# Designing a minibinder against a PCI domain-containing protein

The target is a PCI domain-containing protein from Mesangiospermae.

Target sequence: MDPQLVELTQLFERFKAACVRNDFSTCANLLSQLKVRLTAFPSLPPSFQETQNAIQELTIARDIFEHAVVLSVKTEDQDAFERDFFQLKPYYTDTSGIIPPSPKEYQILGLNLLRLLVQNRIAEFHTELELLPQSALENPCIKHAVELEQSFMEGAYNRVLSARQTVPHDTYVYFMDLLAKTVR

Starting binder sequence: SREQIREIEETLQRIGNYINWIGLLFQKIPDLIAEFIRLMRENAGTGDLEEAGRILRDFKPDVNDTIPDIKANFDDLDLVISVLEEQIREFLS

Predicted structure:
């Protein structure tokens, strides 16, 4: 058993517990410690070196960054969202055939699409959307972001405002509220 | 104190790990370019225009995602350096 992986796992459990109770100062401290410990694992992007525990290391690292992205939404910190999302993204684009797809992947990708819409980065929104497989467009998280962008571009602002009631995940509410401010 | 020196040494090791990680991210860009060139040269022998388009479409976002990843890691490194600064300040006081 790799003691560094055991310590990382224990620290991650503490981080998750702090996130659940919304202890954001503890969350920030533990996330910083987690990120430092991740630098000790050569299996992680961009290195991808083979280790005895590479699958476990990749999986927990992805899970850590997914929680970090969700935390940045809870703390309403778009700069942290961007930092954590771009550190997370290689675990979606570069790990095919190494670890199974994350059950949270489309939730997170949809959140990023909403962020781009809120920031009025429409060209980037479409670039990211074009990179997704056709089947992703059927996922409720992606579909919500696509329909919202379409309503926004068409000037159908009543549909933009009402879309908050049909969010695919409660983590989407922050960006929906920000978008509502921009159309009013 | 001996404890303070140990803490500083540990933080320096963590900074070294981050610098190495950032160096690997920087190397990713010329590696992506080399792989792109290799794939395009192999495809030129086949004449498959659809595959050429696919290779180009994959290359641009790979490069564009790497730049903000590097920036994020520099931002995180800056936090670790701030820890070192405080540890040194305490040691010298």
């Amino acid at each position: 058993m790799d003691p560094q992986l055991v310590e990382l796992t224990q620290l991650f459990e503490r981080f998750k517990a702090a996130c659940v109770r919304n202890d954001f100062s503890t969350c920030a401290n533990l996330l910083s410690q987690l990120k430092v410990r991740l630098t000790a694992f050569p299996s992680l992007p961009p290195s991808f070196q083979e280790t005895q525990n590479a699958i476990q290391e990749l999986t927990i690292a992805r899970d850590i960054f997914e929680h970090a992205v969700v935390l940045s939404v809870k703390t309403e910190d778009q700069d942290a969202f961007e930092r954590d999302f771009f550190q997370l993204k290689p675990y979606y684009t570069d790990t095919s055939g190494i670890i199974p797809p994350s059950p949270k992947e489309y939730q997170i990708l949809g959140l990023n699409l909403l962020r781009l819409l809120v920031q009025n980065r429409i060209a980037e929104f479409h670039t990211e959307l074009e990179l997704l497989p056709q089947s992703a467009l059927e996922n409720p998280c992606i579909k919500h972001a696509v329909e919202l962008e379409q309503s926004f571009m068409e000037g159908a602002y009543n549909r933009v405002l009402s879309a908050r009631q049909t969010v695919p995940h409660d983590t989407y509410v922050y960006f929906m509220d920000l978008l509502a401010k921009t159309v009013r | 104190s001996r404890e303070q020196i140990r803490e500083i040494e540990e933080t320096l090791q963590r900074i070294g790990n981050y610098i190495n990680w950032i160096g690997l991210l920087f190397q990713k860009i010329p590696d992506l370019i080399a792989e792109f060139i290799r794939l395009m040269r192999e495809n030129a022998g086949t004449g498959d225009l659809e595959e050429a388009g696919r290779i180009l479409r994959d290359f641009k976002p790979d490069v564009n995602d790497t730049i903000p990843d590097i920036k994020a890691n520099f931002d995180d490194l800056d936090l670790v350096i701030s820890v070192l600064e405080e540890q040194i300040r305490e040691f010298l006081s």

Every structure and binding effect described here is predicted by computation rather than measured.

## 1. P68→M

With P68→M, in the binder's second helix, the modelled interface improves greatly over the starting design. Proline rests against target F86, while methionine keeps that contact and also reaches target E82. The longer, flexible side chain probably covers this surface better, and removing a proline may also relieve strain in the helix. This mutant becomes the baseline, the design on which further edits are made and judged.

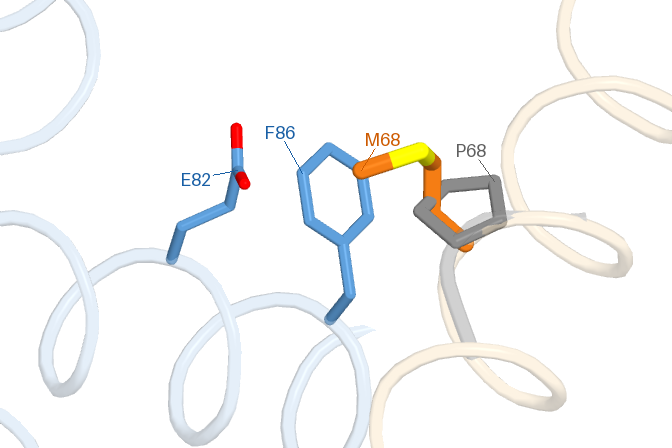
Binder edit P68→M, with the old side chain in gray, the new one in orange, and target E82 and F86 in blue. Only one of the repeated predictions is pictured each time, with dashes for its possible hydrogen bonds; the text goes by what most predictions agree on, which may be fewer bonds.

## 2. N17→V + R57→K

The modelled interface deteriorates under N17→V + R57→K. In the binder's first helix, valine sits more closely against target T39 than asparagine does. In the second, lysine only grazes target E130 and L131, like the arginine it replaces. These contacts do not explain the decline, and neither edit is kept.

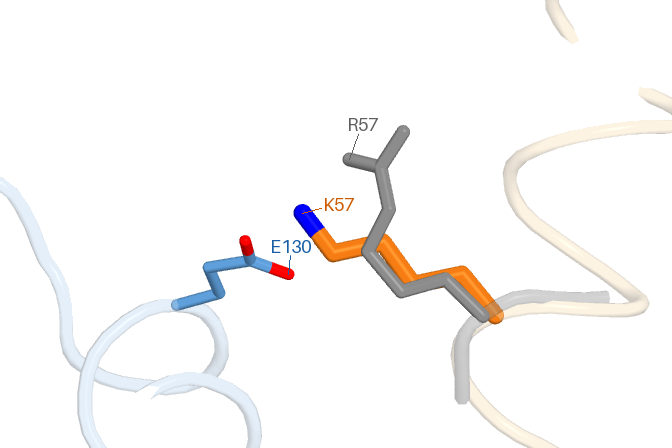
Binder edit R57→K beside target E130.

## 3. P61→S + D69→Q

P61→S + D69→Q, both in the second helix, improves the modelled interface. Binder D69 lies at the fringe of target F86, Q87 and P90, whereas glutamine settles against F86 and P90 and hydrogen-bonds to the F86 backbone. Serine loosens the proline's contact with target L131. Elsewhere, binder N17 gains a hydrogen bond to target T39 and binder L24 reaches target S47, while binder W21 loses its bond to the backbone of target P45.

Glutamine's reach and the removal of another helical proline are both plausible causes, but the pair cannot separate them. Both edits enter the baseline.

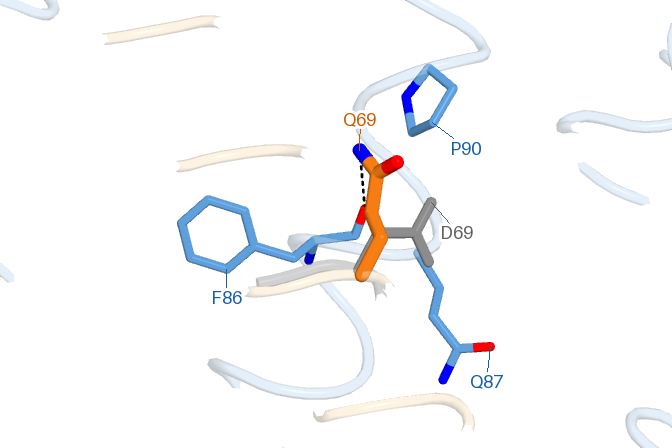
Binder edit D69→Q with target F86, Q87 and P90.

## 4. L24→G + L25→A

This mutant carries L24→G + L25→A, and the modelled interface deteriorates sharply. Both first-helix leucines lie against P46 in a target loop, and binder L24 also meets target S47. Their small replacements hardly reach P46. Binder D75 also loses a salt bridge to target R83. Uncovering the nonpolar proline ring is a likely cost, and glycine may weaken the helix as well. The baseline keeps both leucines.

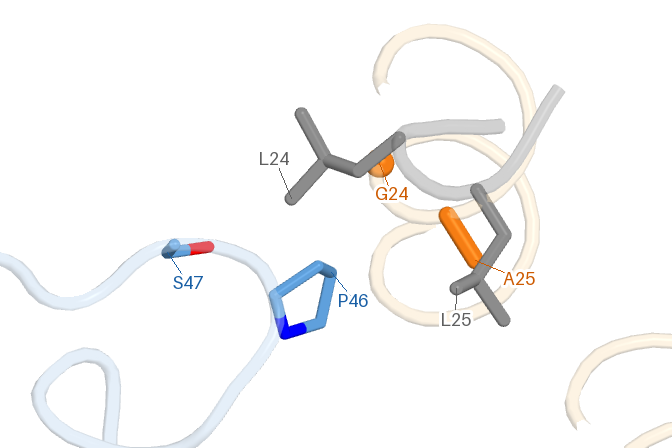
Binder edits L24→G + L25→A with target P46 and S47.

## 5. D65→I + A72→I

When the second helix takes D65→I + A72→I, the modelled interface deteriorates. Binder D65 forms a salt bridge with target K89. Isoleucine touches target F86, K89 and P90 but cannot pair with the charge. Binder I72 meets target R83 and Q87 just as alanine does, while binder L24 comes away from the target loop. The lost salt bridge could be responsible, as could extra bulk at position 72 shifting the binder. Both edits are dropped.

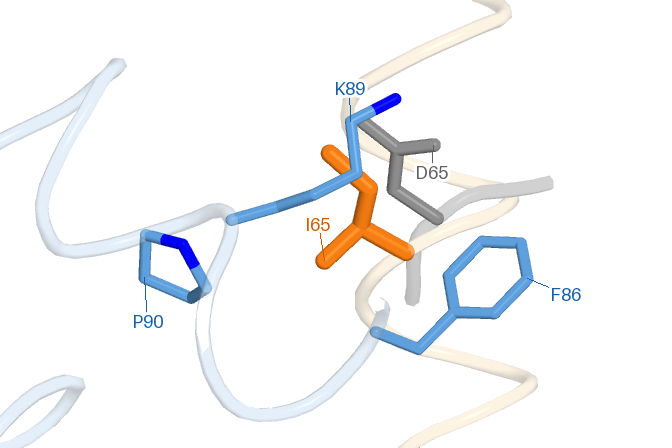
Binder edit D65→I among target F86, K89 and P90.

## 6. W21→V

W21→V leaves the modelled interface about the same. This first-helix tryptophan spans target L38, T39 and P46, whereas valine only brushes P46. The contact between binder L24 and target S47 also goes, as does the salt bridge from binder D75 to target R83. The contacts do not explain why these losses cost so little, a reminder that a large interface residue need not be essential. The baseline retains W21.

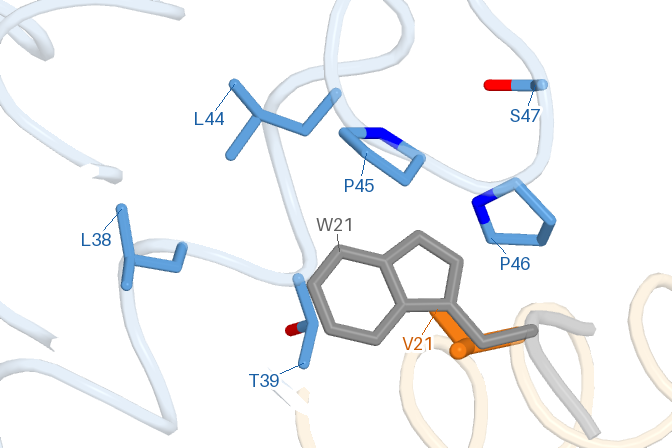
Binder edit W21→V with target L38, T39 and the loop from L44 to S47.

## 7. D58→K + L79→H

The modelled interface improves with D58→K + L79→H. The edits lie far apart on the second helix. Lysine leans on target L131, which aspartate scarcely reaches, and histidine hydrogen-bonds to target S32, where leucine has no lasting partner. Binder S61 also gains a hydrogen bond to target E128, although binder R57 and D76 fit less closely against target E130 and K35, respectively.

A positive charge may suit the neighbourhood of target E128 and E130 better than a negative one, but neither edit is tested alone. Both join the baseline.

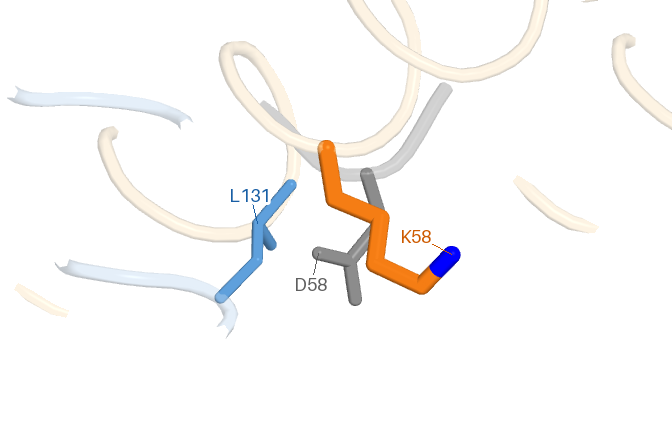
Binder edit D58→K next to target L131.

## 8. L24→A + D65→L

Combining L24→A + D65→L makes the modelled interface deteriorate. Alanine still touches target P46 but no longer S47. Leucine stays against target F86 and K89 and removes a like-charge clash with target E128, yet gives up the K89 salt bridge. Farther away, binder D76 and H79 lose their polar links to target K35 and S32.

As in mutant 5, a nonpolar residue at binder position 65 accompanies a decline. This suggests that the charge pair matters, though each case includes a second edit. The baseline stands.

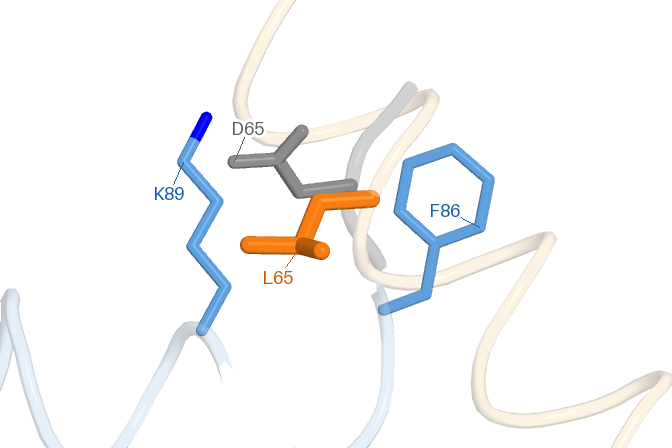
Binder edit D65→L with target F86 and K89.

## 9. R54→A + D76→E

After R54→A + D76→E, both in the second helix, the modelled interface is essentially unchanged. Alanine gives up most of arginine's contact with target E130. Glutamate preserves the salt bridge to target K35 but loses aspartate's hydrogen bond to target Q87, which bonds to binder N73 instead. That exchange may help keep the balance. Neither edit is carried forward.

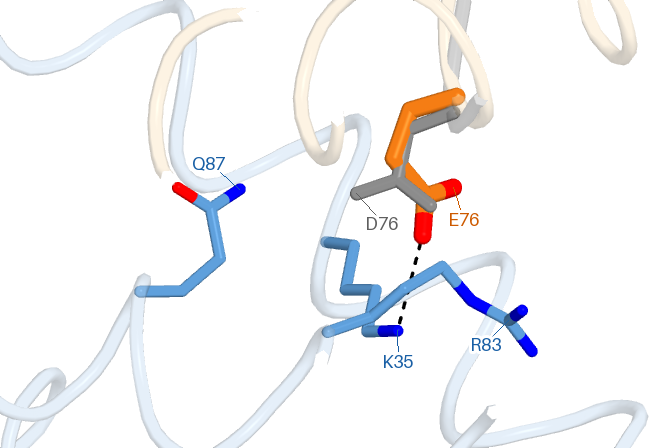
Binder edit D76→E with target K35, R83 and Q87.

## 10. N17→T + D75→A

The modelled interface holds steady with N17→T + D75→A. Threonine stays against target T39 without asparagine's hydrogen bond, and alanine, in the second helix, largely withdraws from target R83. Binder W21 also slips off target L38. None of these contacts appears decisive here, and the baseline stays as it is.

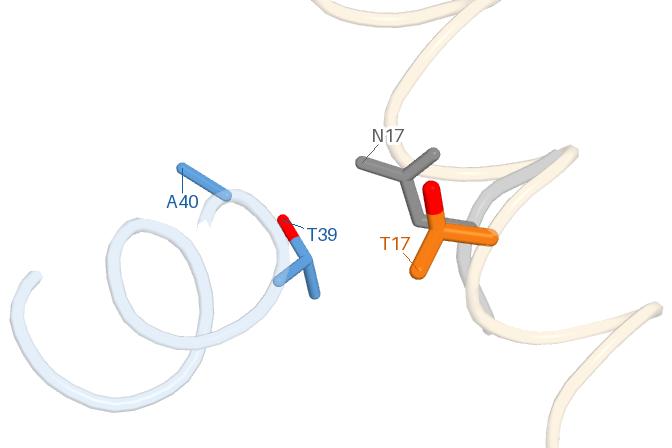
Binder edit N17→T beside target T39 and A40.

## 11. N17→Y + N73→Y

N17→Y + N73→Y makes little difference to the modelled interface. Binder Y17 covers target T39 and A40 but forfeits the hydrogen bond to T39. On the second helix, binder Y73 rests on target Q87, which asparagine only skims. Both sites seem to have room for a ring, but the added contact brings no net benefit, so the tyrosines are not adopted.

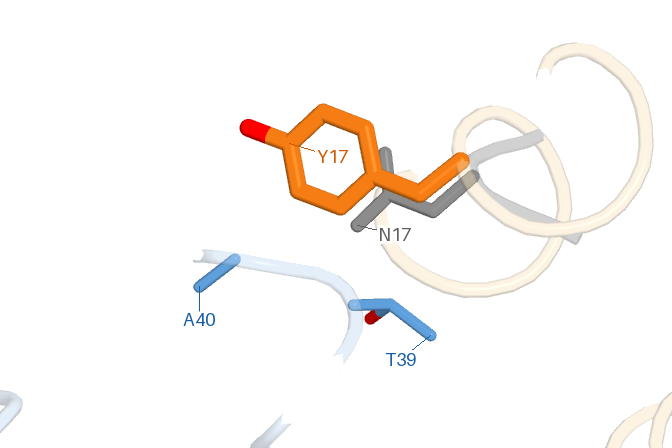
Binder edit N17→Y beside target T39 and A40.

## 12. Y18→V

With Y18→V in the first helix, the modelled interface stays roughly level. Tyrosine touches target T39 and hydrogen-bonds to the backbone of target K35, while valine keeps only the T39 contact. Binder N17 loses its hydrogen bond and binder D76 its salt bridge, but binder W21 gains target L44 and binder D65 moves clear of target E128. These shifts may offset one another. Y18 remains in the baseline.

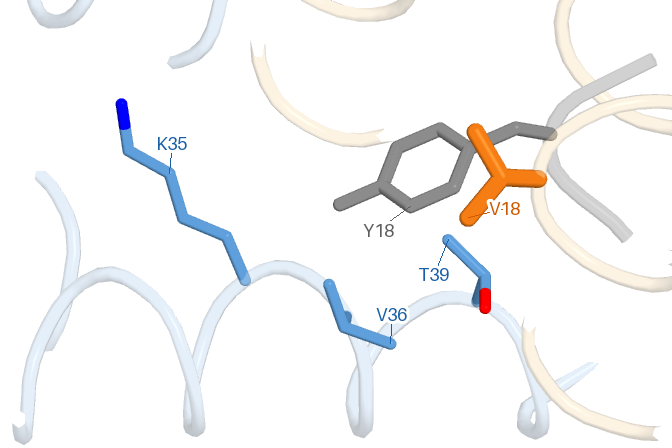
Binder edit Y18→V with target K35, V36 and T39.

## 13. W21→Y

The single edit W21→Y causes the modelled interface to deteriorate. Tyrosine leaves target L38 and T39, lies against P45 and P46, and hydrogen-bonds to the P45 backbone. Meanwhile binder Y18 and S61 lose their hydrogen bonds, and binder L24 parts from target S47.

Smaller size alone cannot be the reason, since valine is tolerated here. Tyrosine's new attachment to the loop may instead pull the binder into a less favorable position. The baseline keeps tryptophan.

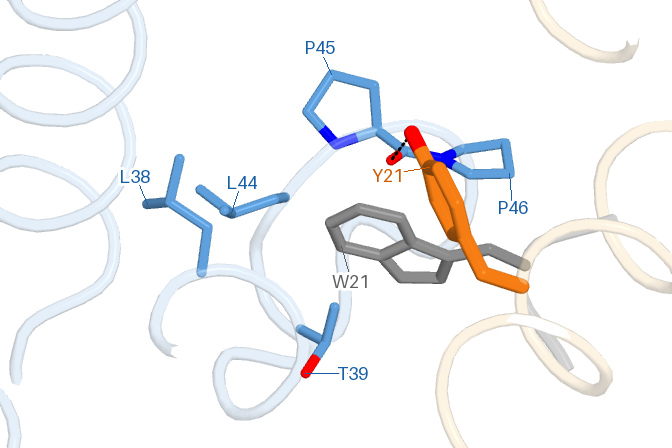
Binder edit W21→Y with target L38, T39, L44, P45 and P46.

## 14. Y18→V + M68→R

Y18→V + M68→R has no clear effect on the modelled interface. Valine again loses the bond to the backbone of target K35. Arginine preserves methionine's contacts with target E82 and F86 and adds salt bridges to target E82 and E124, but it approaches the positive charge of target R121.

Because Y18→V is neutral alone, arginine seems roughly equivalent to methionine, perhaps because both offer a long chain and the charge effects cancel. Neither edit is retained.

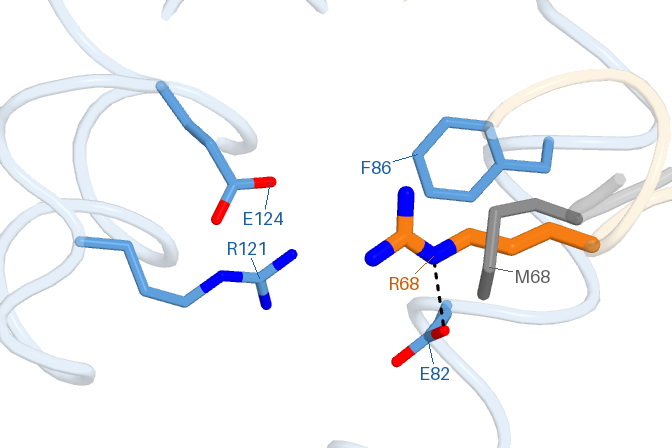
Binder edit M68→R among target E82, F86, R121 and E124.

## 15. I88→E

The modelled interface is much the same after I88→E. This binder position lies near the end of the second helix, where neither side chain makes lasting contact with the target. That probably explains the indifference to a new charge, and the baseline is unaltered.

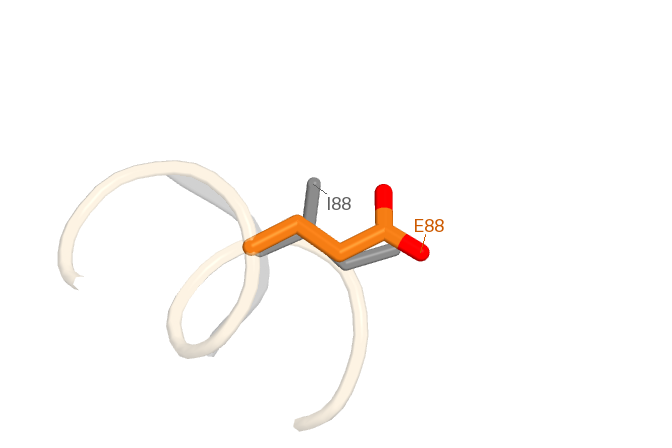
Binder edit I88→E, with no target residue close enough to be drawn.

## 16. L24→V + Q69→F

Under L24→V + Q69→F, the modelled interface neither improves nor deteriorates appreciably. Valine holds target P46 but releases S47. Phenylalanine gives up glutamine's contact and backbone hydrogen bond with target F86, spreading instead over target P45, P46, Q87 and P90. Broader nonpolar contact may compensate for the missing bond. The edits are set aside.

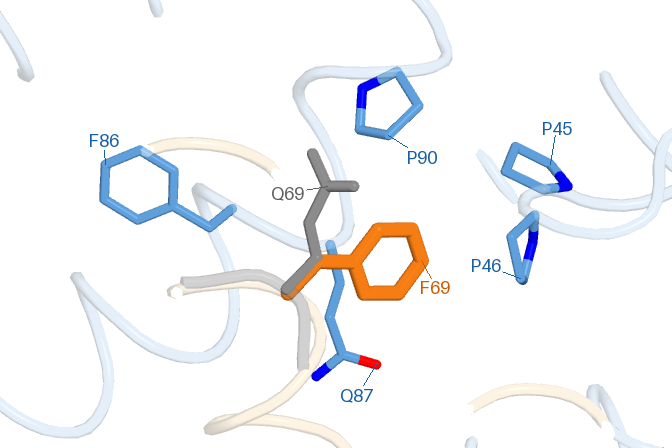
Binder edit Q69→F with target P45, P46, F86, Q87 and P90.

## 17. L24→I + D76→E

L24→I + D76→E yields a modelled interface comparable to the baseline's. Isoleucine reproduces leucine's contacts with target P46 and S47. Glutamate again pairs with target K35 while binder N73 takes over the hydrogen bond to target Q87, and this time it also nears the negative charge of target D84. Both edits conserve side-chain chemistry, which likely accounts for the tolerance. Neither is kept.

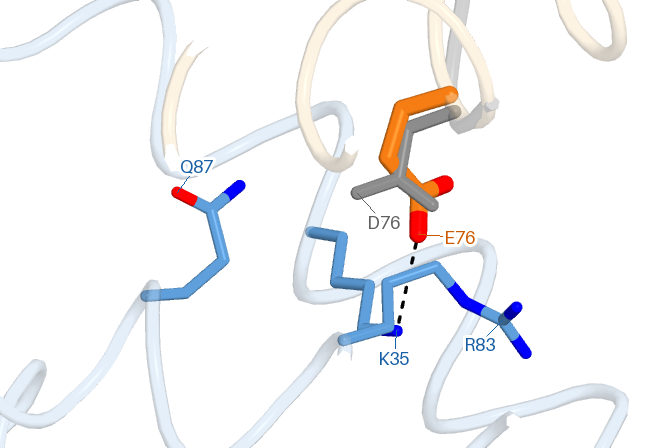
Binder edit D76→E near target K35, R83 and Q87.

## 18. K58→R + H79→L

With K58→R + H79→L, the modelled interface shows no real change. Arginine lies against target L131 as lysine does. Restoring leucine removes the hydrogen bond to target S32, and binder Y18 loses its bond to the backbone of target K35. This hints that position 58 matters more than position 79 in mutant 7, although arginine could be masking the loss of histidine. The baseline keeps K58 and H79.

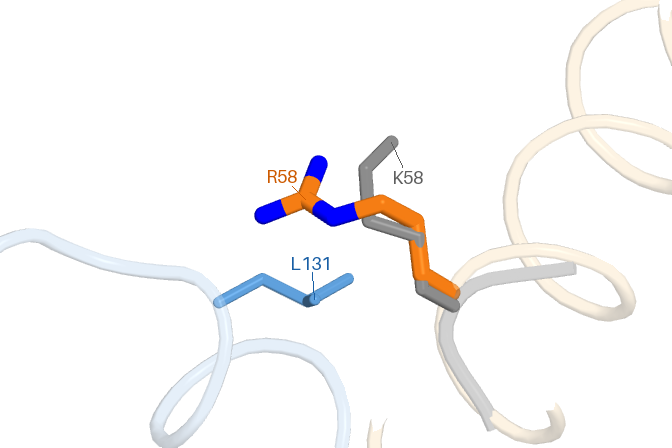
Binder edit K58→R next to target L131.

## The resulting design

The best design overall is mutant 7, which carries D58→K + P61→S + P68→M + D69→Q + L79→H relative to the start. Its modelled interface is greatly improved and is predicted with confidence.

Final binder sequence: SREQIREIEETLQRIGNYINWIGLLFQKIPDLIAEFIRLMRENAGTGDLEEAGRILRKFKSDVNDTIMQIKANFDDLDHVISVLEEQIREFLS

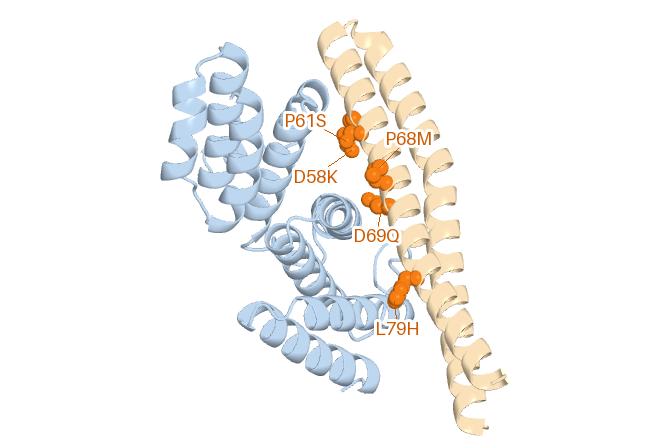
The whole final complex, with the target in pale blue, the binder in pale orange, and side chains that differ from the start as orange spheres.

## What this target wants from a binder

On the binder's second helix, the predictions favor a long side chain at position 68, lying against target E82 and F86. Methionine in place of proline is the clearest isolated gain, and arginine appears to serve too. With evidence only from paired edits, they also favor aspartate at 65 opposite target K89, glutamine or phenylalanine at 69 reaching target P90, serine over proline at 61, and a long positive residue at 58 beside target L131. Either acidic residue at binder position 76 can pair with target K35.

On the first helix, the predictions favor substantial nonpolar side chains at binder positions 24 and 25 to cover target P46, with leucine, isoleucine or valine acceptable at 24. Binder positions 18, 54, 73, 75 and 88 tolerate the replacements tried.

The changes to avoid are shrinking binder L24 and L25 together, placing tyrosine at 21 and, probably, making position 65 nonpolar. N17→V + R57→K is also disfavored, for no evident reason. An added contact or hydrogen bond does not by itself raise predicted affinity, so each needs to be weighed against what the rest of the interface gives up.